Side-chain swaps in a minibinder against a plant leucine-rich repeat protein

The target was the leucine-rich repeat-containing N-terminal plant-type domain-containing protein from Nyssa sinensis.

Target sequence: MICLAFSFSSNLTDQSALLAFRNEITTDPNNILASNWTTKISFCNWVGVSCSRQRQRVRALELRNMGLQGTISPYVGNLSFLVKLDLRNNSFHGPLTHEIGRLSRMKALILQENKIQGIIPPTLFHCRLLQRISLSNNLFSGQIPEELGTLSKVQILYLGFNNFTGTIPSSLANLSTLQSCCGYLPTLP

Starting binder: MKKRKKGYVKKDIPAYVYVGGKSIDLSDKPLSLEEVKAEIEKRFGKVLSSEEYDNYYQIIFEVEE

Predicted starting complex, target first:
């Protein structure tokens, strides 16, 4: 009985987080988020949203190739069951929010081909289940963190075509898939 | 005069396409990608490309104005 109220709170938290994400979008040229992401239908039926079958919690947010502009809302970190965040090929700008580190179940972070800037937030290394990190073709800056090498499950790491500086950390040699990246990483002594 | 439109079709629910902020019913049942493309060609114009994602299709097609 007591779990029922907790369960409702969790589902409303996912809906609220998605609406907050929508509110950070400044350009939605196909009006897909503006017209489809409404409380008239279940958020599990929203375009780009996939839910778990058993708990009706958001497992994936996938908004590729939609011409979206805006920033990535800090409230994305409240989608606590999220396994996949895929915003490839849009015009998201601003920093990657440190709240991304709350996504402890995340396996895939796909942000390539955007205009995201700032550093890779250190909180990202709290996401111990990451298997794919695709950040290429953005405006990320600062040094590539040594801590990326501690993400022992990462199989795909794309960092090319950004504004990183400094050396490529030796710890990345422990990751199995870095060699498939076609982009330029900063090369230094 | 032909224009290109981008439409979105959610999988696993009765099919309708979201185009320019509106939904247009395609079927009273879920459709496969090939069925979606066929319905769009009947109602609008030539399908120029399509992509399938985990829970939706993205279709680019021509529309006569």
């Amino acid at each position: 009985m007591i779990c029922l109220a907790f369960s409702f709170s969790s589902n409303l938290t996912d809906q609220s987080a998605l609406l907050a994400f929508r509110n950070e979008i400044t350009t939605d040229p196909n009006n897909i988020l503006a017209s489809n992401w409404t409380t008239k239908i279940s958020f599990c039926n929203w375009v780009g949203v996939s839910c778990s079958r058993q708990r009706q919690r958001v497992r994936a947010l996938e908004l590729r190739n939609m011409g979206l502009q805006g920033t990535i809302s800090p409230y994305v970190g409240n989608l606590s069951f999220l396994v996949k965040l895929d915003l490839r090929n849009n015009s998201f700008h601003g920093p990657l929010t440190h709240e991304i580190g709350r996504l402890s179940r995340m396996k895939a972070l796909i942000l390539q081909e955007n205009k995201i800037q700032g550093i890779i937030p250190p909180t990202l290394f709290h996401c111990r289940l990451l298997q794919r990190i695709s950040l290429s073709n953005n405006l990320f800056s600062g040094q590539i963190p040594e801590e990326l090498g501690t993400l022992s499950k990462v199989q795909i790491l794309y960092l090319g075509f950004n504004n990183f500086t400094g050396t490529i950390p030796s710890s990345l040699a422990n990751l199995s898939t870095l060699q498939s990246c076609c982009g330029y990483l900063p090369t230094l002594p | 005069m032909k224009k290109r439109k981008k439409g979105y079709v959610k999988k696993d629910i009765p099919a309708y396409v979201y185009v320019g902020g509106k939904s247009i019913d395609l079927s009273d049942k879920p459709l496969s990608l090939e069925e979606v493309k066929a319905e769009i060609e009947k109602r609008f114009g030539k399908v120029l490309s399509s992509e399938e994602y985990d829970n939706y299709y993205q279709i680019i097609f021509e529309v006569e104005e």

All structures and binding effects described here were computed, and none were measured.

The first mutant, I13V+E51Y, had a negative predicted effect relative to the starting binder, which was the initial baseline. Binder I13, in a loop, had only grazed target N45, and binder E51, on a strand, had only grazed target N65. The mutant could not be placed reliably on the target, a result that such faint contacts do little to explain.

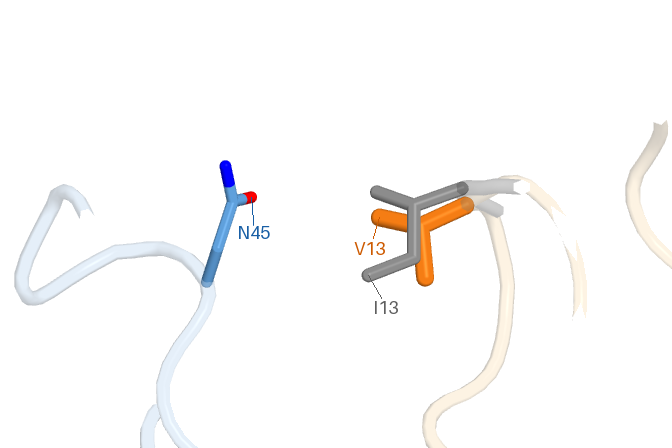
I13V beside target N45, with the old side chain in gray, the new one in orange and the target in blue. Throughout, dashed lines are the polar contacts of just the one model drawn; the text goes by what most predictions agree on, which may be fewer bonds.

With Y18I+G21Y, predicted affinity fell, and the binding mode was uncertain. Y18, on the binder's second strand, had rested against target I32, N36 and V47 and hydrogen-bonded to N36. Binder G21, in a loop, had made a backbone-to-backbone hydrogen bond with target N30. Isoleucine has no side-chain hydrogen bonding, and tyrosine may have strained a loop suited to glycine.

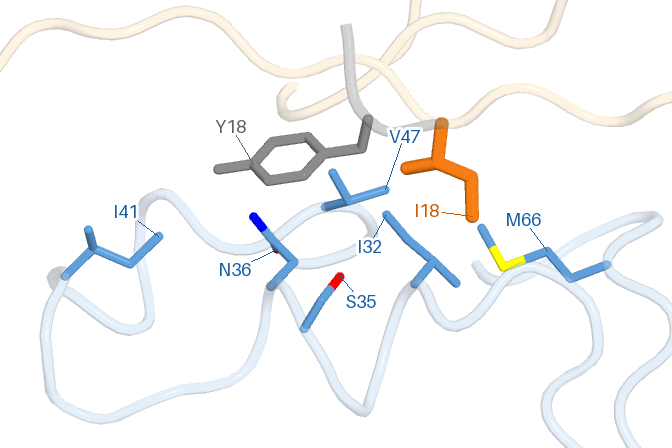
Y18I, overlaid on the earlier design's pose, near target I32, N36 and V47.

The modelled interaction also got weaker with Y18P+Y53G, which gave no dependable complex. Proline lacks a backbone NH and may have disrupted the strand at binder position 18. Glycine removed the binder loop side chain that had lain against target E62 and R64 and hydrogen-bonded to N65.

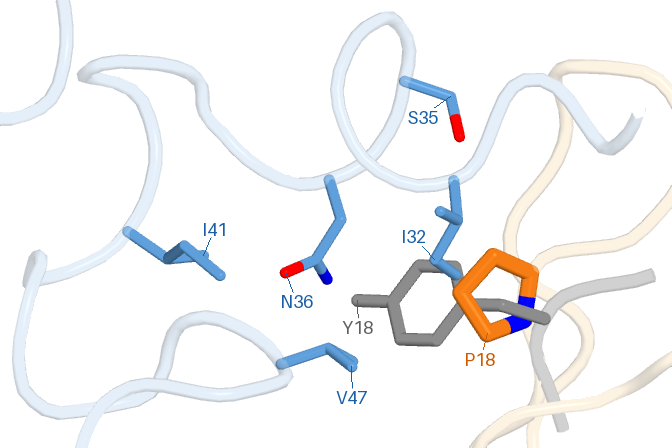
Y18P near target I32, N36 and V47.

K10F+G21A lowered predicted affinity and left the binder's placement unresolved. K10, on the binder's first strand, had lain against target N45 and W46. Phenylalanine replaced its flexible, charged chain with a stiff ring, while alanine restricted the backbone that had bonded to target N30. Either could have been responsible.

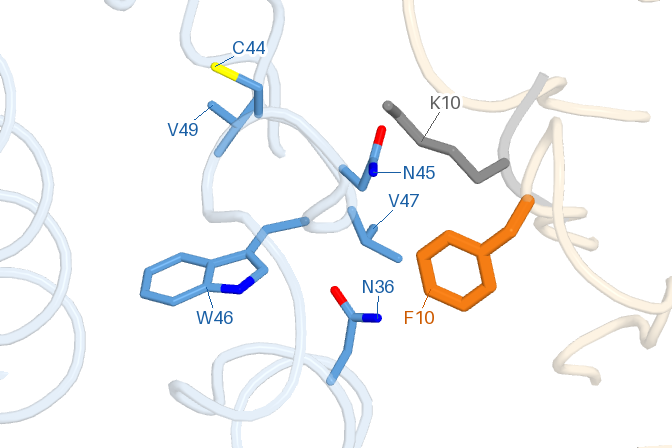
K10F near target N45, W46 and V47.

For K6R+Y18F the predicted effect was positive, and this mutant became the baseline. Binder K6, on the first strand, had contacted target N30 and hydrogen-bonded to the N65 backbone, whereas R6 merely brushed N30. Binder F18 lost the bond to target N36 and the contact with V47, and lay along N31, I32, S35 and N36.

Elsewhere, binder Y16 gained hydrogen bonds to target N36 and the N45 backbone. Around target E62, binder N55 gained a backbone bond while Y53, D54 and Y56 lost contacts. The benefit may have come from this wider resettling and could not be assigned to either swap.

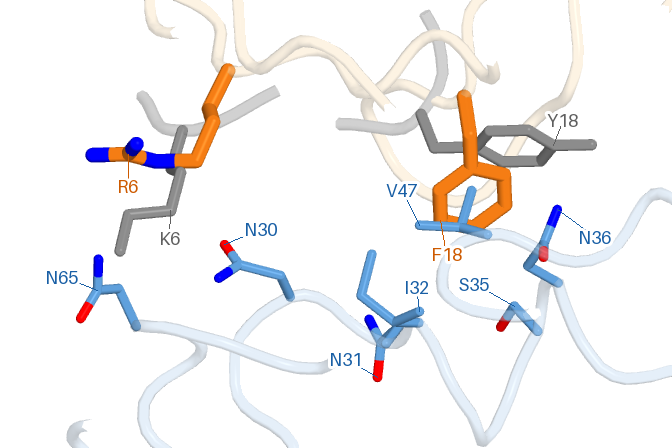
Y18F and K6R with target N30, N31, I32, S35, N36 and N65.

F18I+Y53G left predicted affinity essentially unchanged, so the baseline stayed. Binder I18 still touched target I32 and N36, while G53 gave up the tyrosine's packing on target R64 and its bond to N65. Binder E51 bonded to N65 instead, and Q58 to the R64 backbone, perhaps compensating. Neither ring appeared essential here, suggesting that G21Y and Y18P had been the more harmful swaps in their earlier pairs.

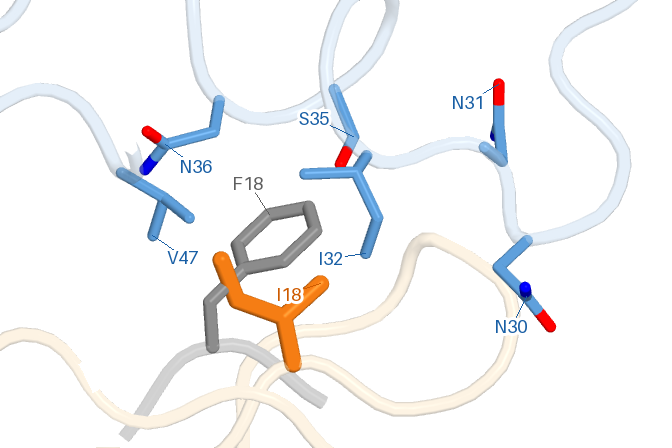
F18I near target N31, I32, S35 and N36.

Y8F alone made the modelled interaction stronger and was carried forward. On the binder's first strand, the ring kept its contacts with target N30, I32, V47 and M66, but its hydrogen bond to N30 went with the hydroxyl. Binder Q58 gained bonds to the backbone of target R64 and N65. A purely nonpolar ring probably suited this largely hydrophobic patch better, since burying a hydroxyl means stripping water from it.

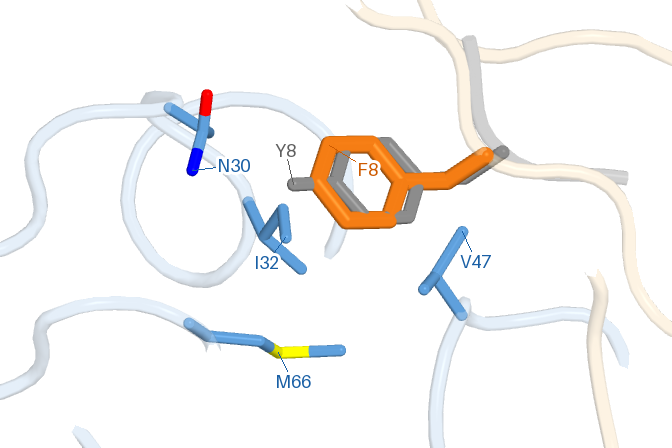
Y8F among target N30, I32, V47 and M66.

Predicted affinity dropped sharply with D54W+Q58Y, and no convincing complex emerged. Binder D54, in a loop, had formed a salt bridge with target K84 and a backbone hydrogen bond with E62, despite lying near that residue's like charge. Binder Q58, on the fifth strand, had bonded to the backbone of target R64 and N65. Tryptophan could not keep the salt bridge, and both bulky rings may have fitted poorly among these polar partners.

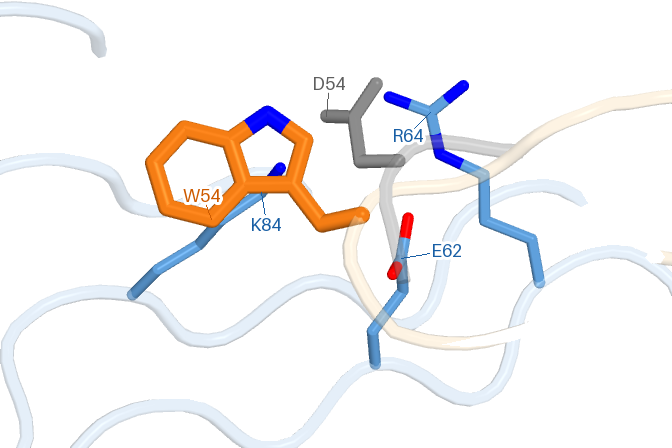
D54W near target E62, R64 and K84.

F18E+D25Q had a large positive predicted effect and became the new baseline. Binder E18 touched target I32 and N36, giving up the ring's contacts with N31 and S35. Binder position 25, on the third strand, had no lasting target contact before or after. Binder R6 settled against target N30 and N55 bonded to the V49 backbone, while K10 lost contact with W46 and Y16 lost its bond to N36.

These shifts did not clearly explain so large a gain. Glutamate may have suited a partly exposed site, with its carbon chain against I32 and its charge toward water, but D25Q could also have contributed.

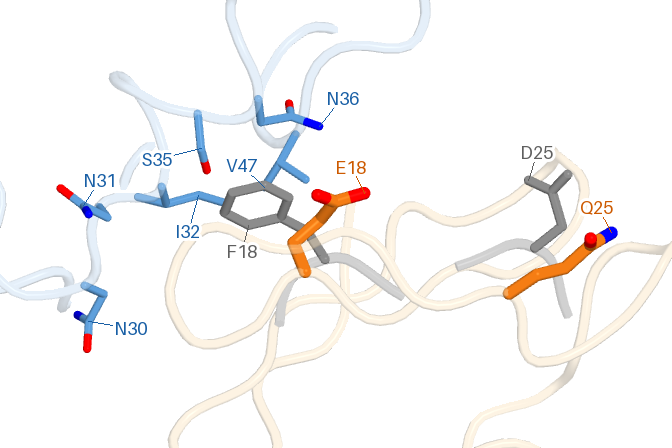
F18E and D25Q, with target N30, N31, I32, S35 and N36.

With R6E+E18D the modelled interaction became much weaker. Both new side chains nevertheless kept their packing partners and added hydrogen bonds, binder E6 to target N30 and binder D18 to target N36. Further away, binder N55 lost its bond to the target V49 backbone, and Q58 its bond to the R64 backbone. The charge reversal or the shorter acid may have shifted the binder unfavorably. New hydrogen bonds did not guarantee a better prediction.

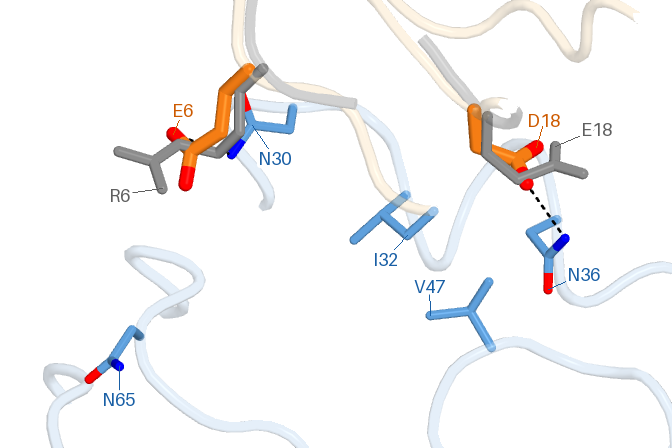
E18D and R6E with target N30, I32, N36 and N65.

Predicted affinity rose with F44L+N55D, and both swaps were kept. Position 44, in the binder's helix, made no persistent target contact with either side chain. In the loop, binder D55 preserved the asparagine's contacts: packing on target G48 and hydrogen bonds to the G48 and V49 backbone, to S50 and, through its own backbone, to E62. Binder K10 regained target W46, and E18 left N36. Aspartate has nearly the shape of asparagine and may have accepted hydrogen bonds more strongly, although an indirect effect of L44 remained possible.

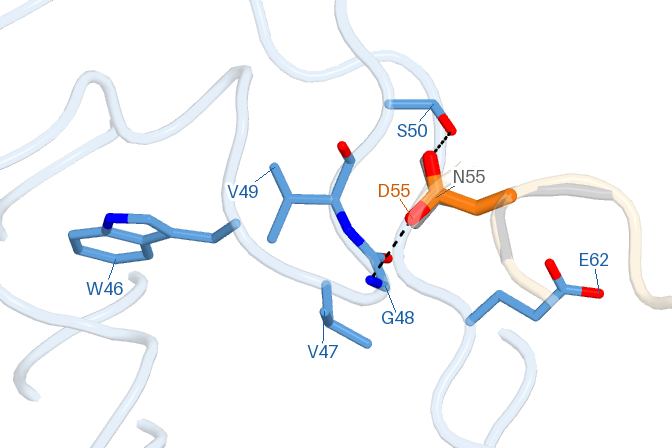
N55D beside target G48, V49, S50 and E62.

K10T+Y53I had a strongly negative predicted effect, with no trustworthy binding mode. In this baseline, binder K10 hydrogen-bonded to the backbone of target C44, W46 and V49 and lay against N45, W46 and V47. Threonine was probably too short to reach those carbonyls. Binder Y53 had rested only on target R64, and glycine had been tolerated there in an earlier pair, so losing the lysine was the likelier cause.

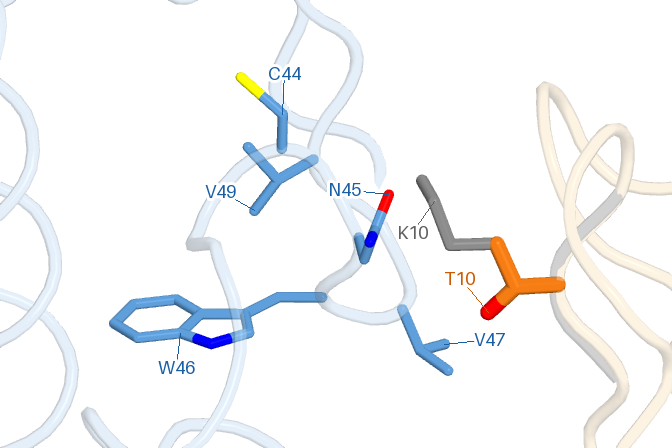
K10T, overlaid on the earlier design's pose, near target C44, N45, W46, V47 and V49.

The single swap D55P greatly weakened the modelled interaction, and the binder found no well-defined position. Proline removed both the carboxylate and the backbone NH from the residue that had bonded to target G48, V49, S50 and E62. Its rigid ring may also have distorted the binder's loop.

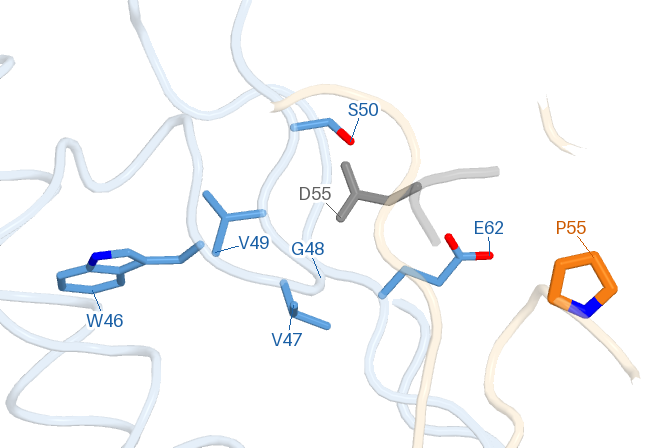
D55P, overlaid on the earlier design's pose, near target G48, V49, S50 and E62.

D55Y+Q58L brought a steep fall in predicted affinity, again without a reliable complex. Tyrosine was probably too large for the close approach of binder position 55 to target G48. Leucine could not make side-chain hydrogen bonds where binder Q58 had engaged target R64 and N65. Their separate effects were unknown.

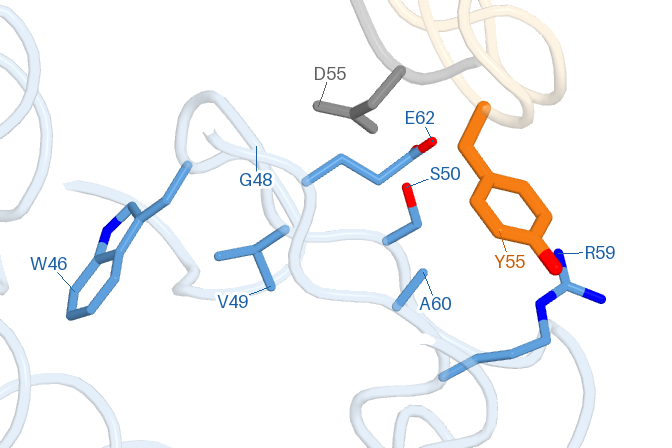
D55Y near target G48, V49, S50 and E62.

For F8A the predicted effect was large and negative, and the docking became uncertain. Binder F8 had been nestled against target N30, I32 and M66, and a methyl group presumably left that patch uncovered. Together with Y8F, this suggested that the ring mattered and the hydroxyl did not help.

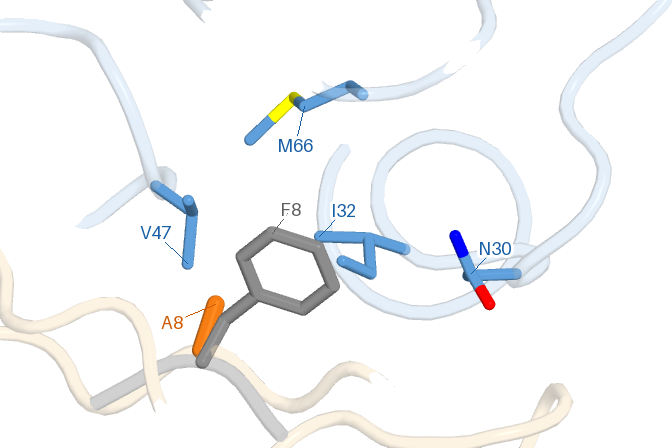
F8A among target N30, I32, V47 and M66.

With F8H+K10Y, the modelled interaction was far weaker and no credible placement was found. At binder position 8, histidine offered a smaller, more polar ring to target I32 and M66. At binder position 10, tyrosine lacked the ammonium group suited to the backbone of target C44, W46 and V49. Either change could have accounted for the loss.

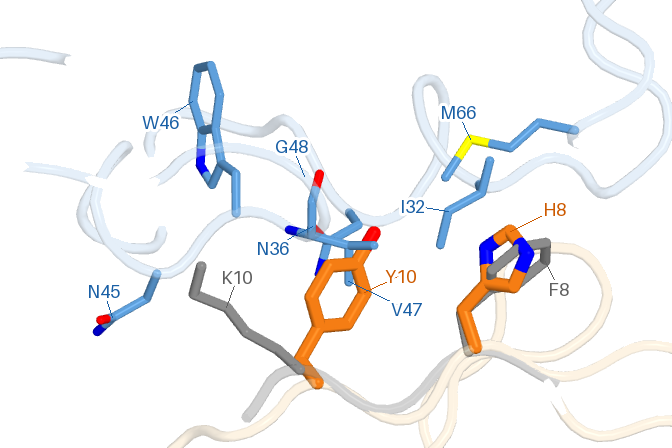
K10Y and F8H, overlaid on the earlier design's pose, near target I32, N45, W46, V47 and M66.

The best design overall was the baseline reached with F44L+N55D. It differed from the start by K6R+Y8F+Y18E+D25Q+F44L+N55D, with much higher predicted affinity and a confidently modelled interface.

Final binder: MKKRKRGFVKKDIPAYVEVGGKSIQLSDKPLSLEEVKAEIEKRLGKVLSSEEYDDYYQIIFEVEE

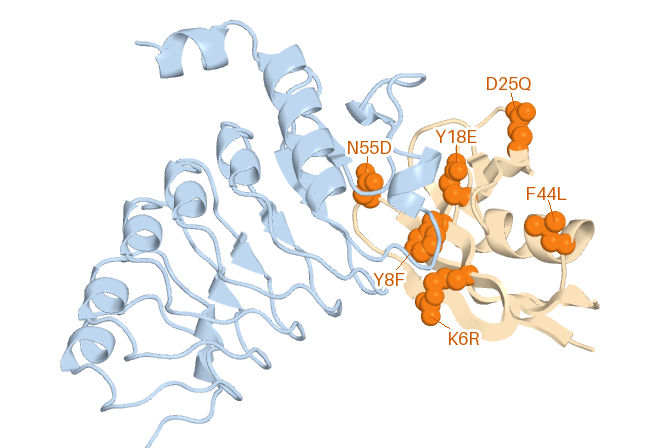
The final complex, with the target in pale blue, the binder in pale orange and side chains that differ from the start as orange spheres.

Against this target, the predictions favored a nonpolar aromatic ring at binder position 8, covering target I32 and M66, and a small hydrogen-bond acceptor at binder position 55, beside target G48, V49 and S50. They also supported keeping binder K10 for the target backbone at C44, W46 and V49, D54 for target K84, and Q58 for R64 and N65, although these were only changed in pairs. Binder Y56 lay against target V47, G48, E62 and M66 but was never varied. Position 18 was more accommodating, and the best design had glutamate there against target I32.

The predictions argued most directly against alanine at binder position 8 and proline at 55. Paired swaps also cautioned against replacing K10 or G21, placing bulky rings at 54, 55 or 58, and combining glutamate at 6 with aspartate at 18.